The target is HpaR, the bacterial homoprotocatechuate degradation operon regulator.

Target sequence: MPNDAKPSKSIRAFDRSLPMVLLLAREAVMERFRPMLRDFGVTEQQWRVLRSLEEVGAMDLGDLADSCRLLGPSLTRIVRDLEERELVHRSGDQHDHRRSLISISSAGRALIQRVGPHSERHYREISEAIGAETLEDLFNKLEALADGLNSTRSL

Starting binder: VTAAELKFDINELIEAGETLAEAGSLWIESGTPRARDFFLAYLDKYIKRFNETREMAKELARQ

Predicted complex (target, then binder):
Amino acid sequence: MPNDAKPSKSIRAFDRSLPMVLLLAREAVMERFRPMLRDFGVTEQQWRVLRSLEEVGAMDLGDLADSCRLLGPSLTRIVRDLEERELVHRSGDQHDHRRSLISISSAGRALIQRVGPHSERHYREISEAIGAETLEDLFNKLEALADGLNSTRSL
Amino acid sequence: VTAAELKFDINELIEAGETLAEAGSLWIESGTPRARDFFLAYLDKYIKRFNETREMAKELARQ
């Protein structure tokens, strides 16, 4: 534990780290979704890849990594697994994977459709746990945080 | 036990390890009791899942 020379006033460093609070909240949410995803045979990161391809469309590996907020080596492993399971397709130059496009397959779309009702049930459970108004306010505040930091980056 | 089931568990373990690393970095950087408690609790869950995966791998090797 760091040993600081305390000021005579209260300290905001009382465990109010924003990255830590965000990690705790994210894991609390994912603890509810992860078992359901496991029942459908997908990991959290695999699910992120499938949803991104479904919503955005075909992407090369670089754009997909950025879209999913995944490191390149992690994405390469995930795409290989999904391709082997025929949930995604790869097209383009086999000798230069940077030029390959990854797209969701019809089986991948069907999987997303099967998961959808179960995902909505978990959102209802969260809404009941914290209140619908609180959840909507949280969405708005998180979007404002992300937008504000992205718009004023480096200030 | 199938190879596909083992591969799924390995993939989940890898993803959990990434979260564990993030939690560890936050504890080291912050030094707060909340970050420590989260890291240690998550580490316990990770070790349990690691052991389960190890036993699955041993079972597959015997088949």

Every structure here is computed, and every gain, loss or lack of change is an estimate rather than a measurement.

Step 1 applies E22->H + L26->M + S30->R to the starting binder, the first parent. E22 forms a salt bridge with target R26 and lies against L23, L26 covers the target's P19, M20 and L23, and S30 has no steady partner. The variant ranks worse, so the parent stays. Both M26 and R30 reach target F14, but H22 loses the salt bridge, which may outweigh the added contact.

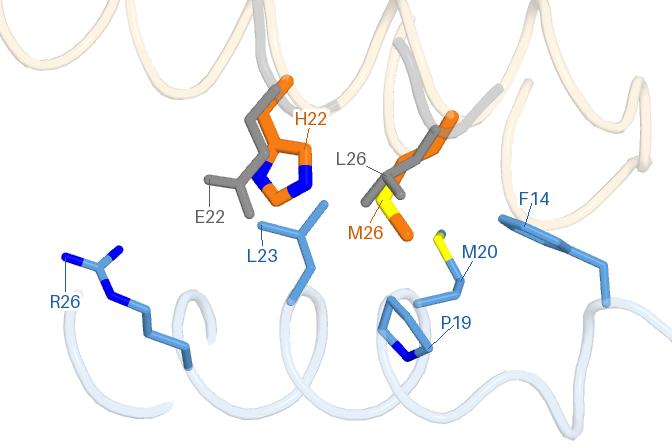
L26->M and E22->H beside target F14, P19, M20, L23 and R26, with old side chains gray, new ones orange and target residues blue. Each close-up shows one of several predicted models, with close polar atoms joined by dashes; the text counts only contacts that most of the models share.

Step 2 is E12->R + E15->Y + E22->P. E12 pairs with target R38 and touches T43, E15 hydrogen-bonds to target T43 and the E44 and Q45 backbone, and E22 pairs with target R26. The result is far inferior by the score, with no reliable placement on the target. Charge reversal, lost hydrogen bonds and a proline inside the first helix could each be responsible.

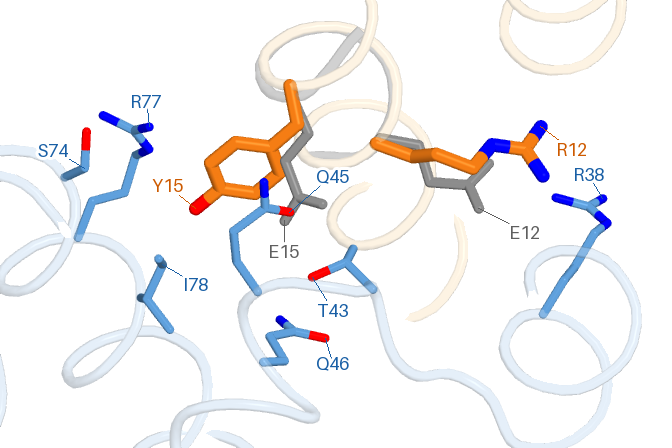
E15->Y and E12->R near target R38, T43, Q45 and Q46.

Step 3 tries E18->D + L26->D + A35->L. E18 hydrogen-bonds to target Q45 and S74, while L26 and A35 both meet target M20. This design ranks much worse, and its docking is uncertain. Aspartate may be too short at 18 and too charged for the nonpolar patch at 26.

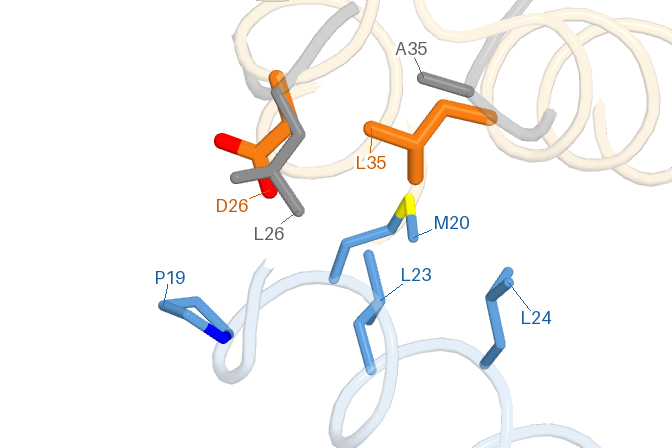
L26->D and A35->L with target P19, M20, L23 and L24.

Step 4 combines T19->K + P33->N + A35->I. T19 rests on target E27, A35 rests on target M20, and P33 has no regular contact. The ranking drops sharply. No dependable complex emerges, so contacts cannot explain it, though a second bulky residue at 35 raises the possibility of crowding.

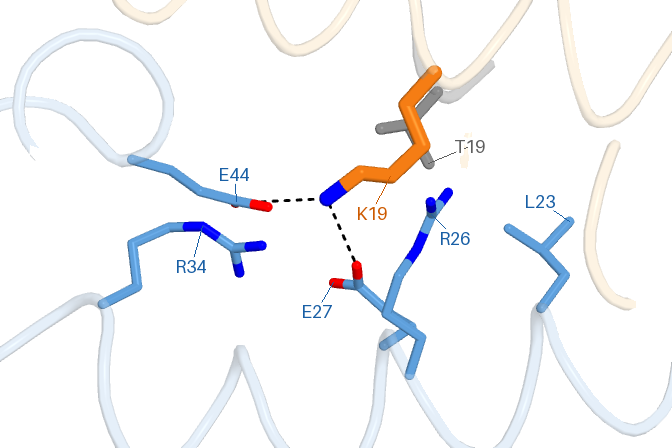
T19->K among target L23, R26, E27, R34 and E44.

Step 5 makes S30->L + R34->L + R49->Q. In the binder, S30 is unengaged, R34 lies against target D15 and L24, and R49 sits near the like-charged target R38. The variant is superior by the score and becomes the parent. L30 now meets target S17 and M20, L34 keeps L24, and Q49 has no steady contact. Binder Y42 also gains target E27, while A35 slips back from M20. Wider nonpolar coverage and relief of repulsion probably help, though their shares cannot be separated.

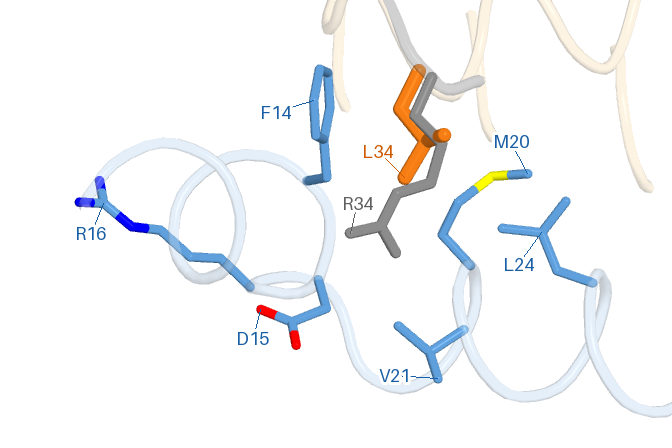
R34->L beside target F14, D15, M20 and L24.

Step 6 is E18->A + E22->Q + L34->Y. The glutamates engage target Q45, S74, R26 and L23, and L34 touches target L24. The design ranks worse than the new parent. Y34 adds target M20, but A18 loses its partners and Q22 only grazes L23. The missing hydrogen bonds and salt bridge are the likely cost.

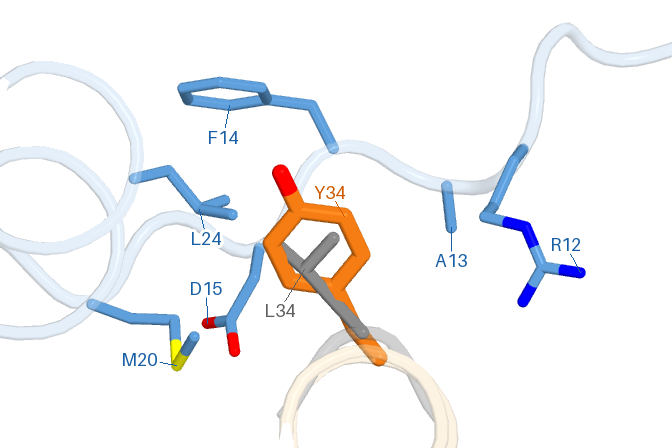
L34->Y near target F14, D15, M20 and L24.

Step 7 introduces N11->L + I14->Q + Y42->F. N11 hydrogen-bonds to target R77 and D81, I14 leans on that arginine, and Y42 leans on target E27. By the score, the variant is inferior. F42 keeps its contact and Q14 gains a hydrogen bond to R77, but L11 can only rest against it. Asparagine's ability to both donate and accept hydrogen bonds may be what suits this charged pair.

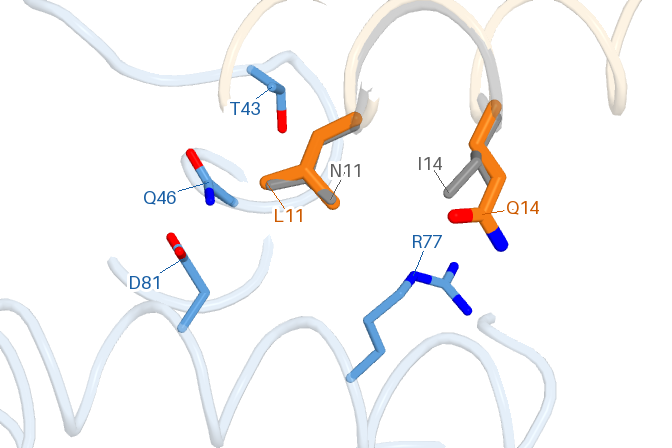
N11->L and I14->Q with target T43, Q46, R77 and D81.

Step 8 tests E12->D + E22->R + L34->E, replacing the partners of target R38 and T43, R26 and L23, and L24, respectively. It ranks far worse. D12 keeps the salt bridge but loses T43, R22 puts a positive charge beside target R26, and E34 trades L24 for F14. Repulsion and lost nonpolar contact are both plausible causes.

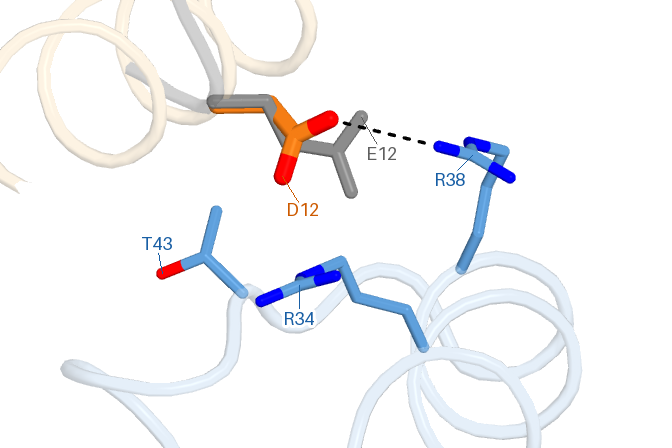
E12->D beside target R34, R38 and T43.

Step 9 is E18->P + A23->L + L30->Q. E18 hydrogen-bonds to target Q45 and S74, binder A23 skims target L23, and L30 covers target S17 and M20. The outcome is much worse than the parent. The new leucine sits against target L23, and Q30 touches F14 and hydrogen-bonds to S17, but P18 has no partner. Binder E12 also loses T43, and E22 its salt bridge, suggesting a shifted helix, perhaps distorted by proline.

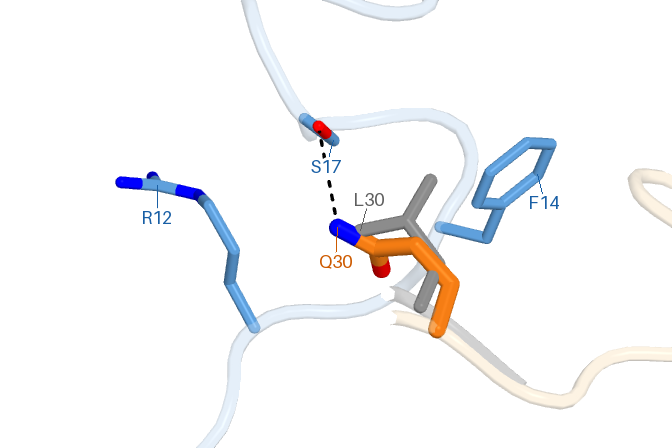
L30->Q near target R12, F14 and S17, with the old binder laid onto the new pose.

Step 10 brings E15->H + A23->Y + A35->Y. E15 hydrogen-bonds along target T43 to Q45, despite the nearby negative charge of E44, and the alanines brush target L23 and M20. The design is greatly inferior by the score and cannot be placed with confidence. Histidine may not reproduce those bonds, and the tyrosines may not fit.

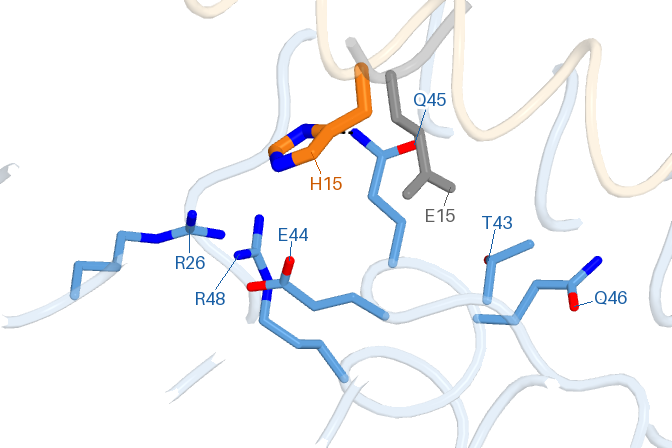
E15->H among target T43, E44, Q45 and Q46.

Step 11 applies D9->E + A35->S + A41->S. D9 and A41 make no lasting target contact, and A35 lightly touches target M20. This variant ranks better and takes over as the parent. E9 forms a salt bridge with target R38, while the serines leave the contacts unchanged. Glutamate's extra methylene probably supplies the needed reach, although that substitution is not tested alone.

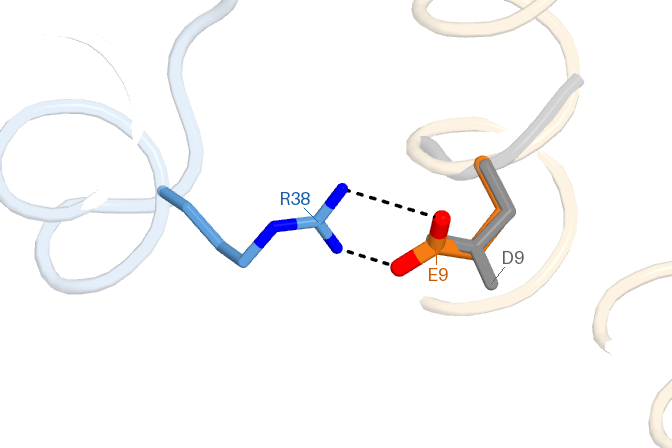
D9->E beside target R38.

Step 12 tries E12->M + E22->K + L26->E. The glutamates pair with target R38 and R26, and L26 covers target P19, M20 and L23. It falls far below the parent in rank. M12 touches target R34 and T43, K22 scarcely reaches L23, and E26 keeps only P19 and M20. Losing two salt bridges while charging a nonpolar patch likely explains the fall.

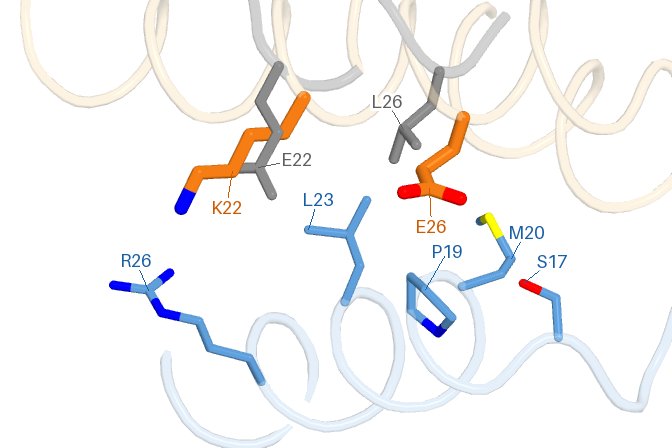
L26->E and E22->K with target P19, M20, L23 and R26.

Step 13 is E12->A + E15->R + E18->L, at the three glutamates that engage target R38, T43 to Q45, and S74. The variant is far inferior by the score, and no trustworthy binding arrangement appears. Presumably too little of the first helix's polar network survives.

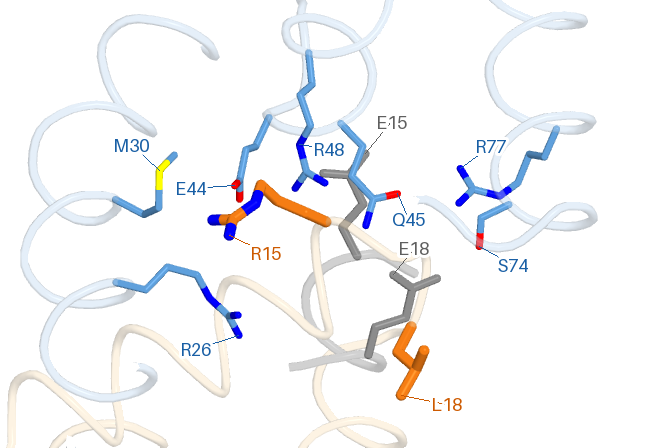
E15->R and E18->L near target E44, Q45, S74 and R77, with the variant laid onto the earlier design's pose.

Step 14 combines E9->N + T32->V + F38->M. E9 pairs with target R38, T32 in the binder's loop touches target F14, and F38 spans target M20, L23, L24 and E27. The design ranks far worse. V32 keeps F14, but N9 loses the salt bridge and M38 loses E27. Neighbors shift too: binder L34 and S35 gain F14, while N11, L26 and L30 each lose a partner. The broad aromatic ring may help seat the helices.

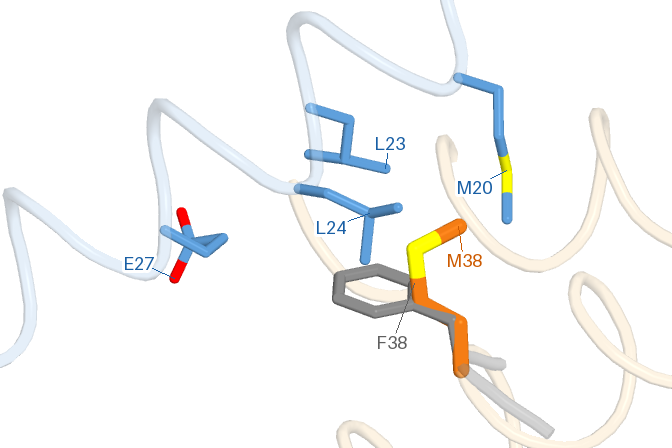
F38->M against target M20, L23, L24 and E27.

Step 15 makes E12->Q + S35->A + R62->K. E12 engages target R38 and T43, S35 grazes target M20, and R62 has no steady partner. The result is inferior by the score. Q12 keeps T43 but loses the salt bridge, and the other two contacts are unchanged. Since glutamine is close to glutamate in size, the missing charge is the likeliest cause.

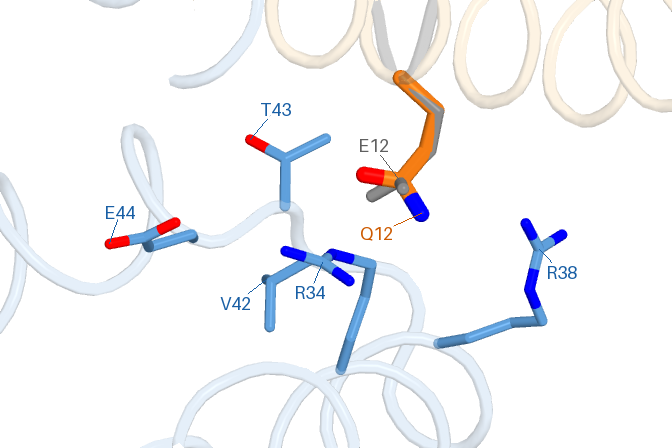
E12->Q near target R34, R38 and T43.

Step 16 tests E12->Y + T19->D + K45->Y. E12 and K45 form salt bridges with target R38 and E31, and T19 touches target E27. This ranks much worse. Y12 lies against target R34, R38 and T43, and Y45 just reaches R34. D19 pairs with target R26, which binder E22 loses along with L23. The new contacts apparently do not make up for three lost salt bridges.

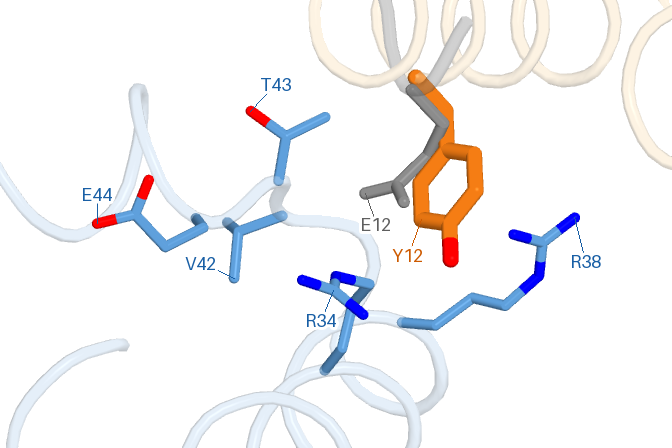
E12->Y among target R34, R38, V42 and T43.

Step 17 is E12->P + E15->Q + F38->W. E12 pairs with target R38, E15 hydrogen-bonds along target T43 to Q45, and F38 covers the patch around target L24. The variant is far inferior by the score, and its position on the target is unresolved. A helix-breaking proline, a neutralized hydrogen-bond acceptor and a larger ring are all suspects.

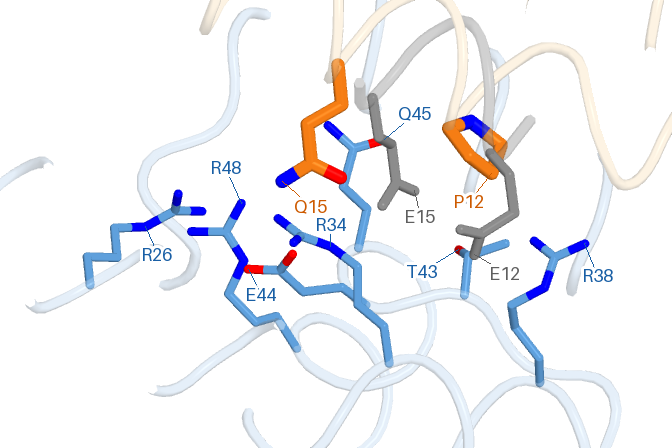
E15->Q and E12->P with target R38, T43, E44 and Q45.

The best design is the parent from step 11, carrying D9->E + S30->L + R34->L + A35->S + A41->S + R49->Q. It ranks far better than the start, and its predicted interface is confident.

Final binder: VTAAELKFEINELIEAGETLAEAGSLWIELGTPLSRDFFLSYLDKYIKQFNETREMAKELARQ

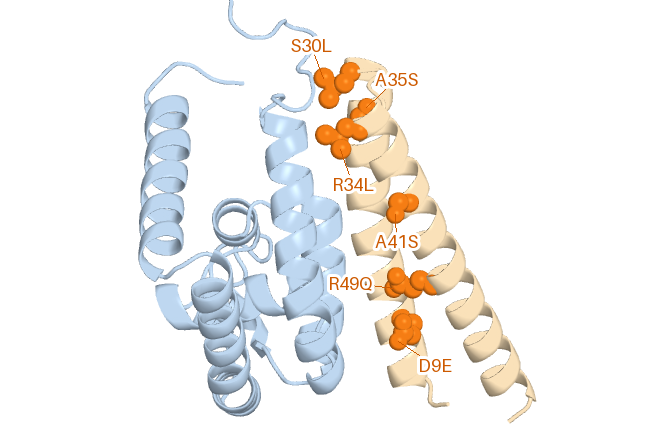
The whole final complex, with the target pale blue, the binder pale orange and side chains that differ from the start as orange spheres.

The predictions favor a binder whose first helix carries a row of glutamates: E9 and E12 for target R38, E15 for T43 to Q45, E18 for Q45 and S74, and E22 for R26. Binder N11 hydrogen-bonds to target R77 and D81, while lysines at 7 and 45 pair with target D81, E84 and E31. Binder F8 keeps its contact with target R38 and G41 to T43, though it is never varied.

For the target's nonpolar patch of P19, M20, L23 and L24, the predictions favor leucines at binder positions 26, 30 and 34, phenylalanine at 38 and a small residue at 35. They disfavor positive charge facing target R26 or R38, acids at binder positions 26 and 34, bulk at 23 or 35, proline within the first helix, and giving up salt bridges for extra packing. Because every step changes three residues, these preferences for single positions remain inferences.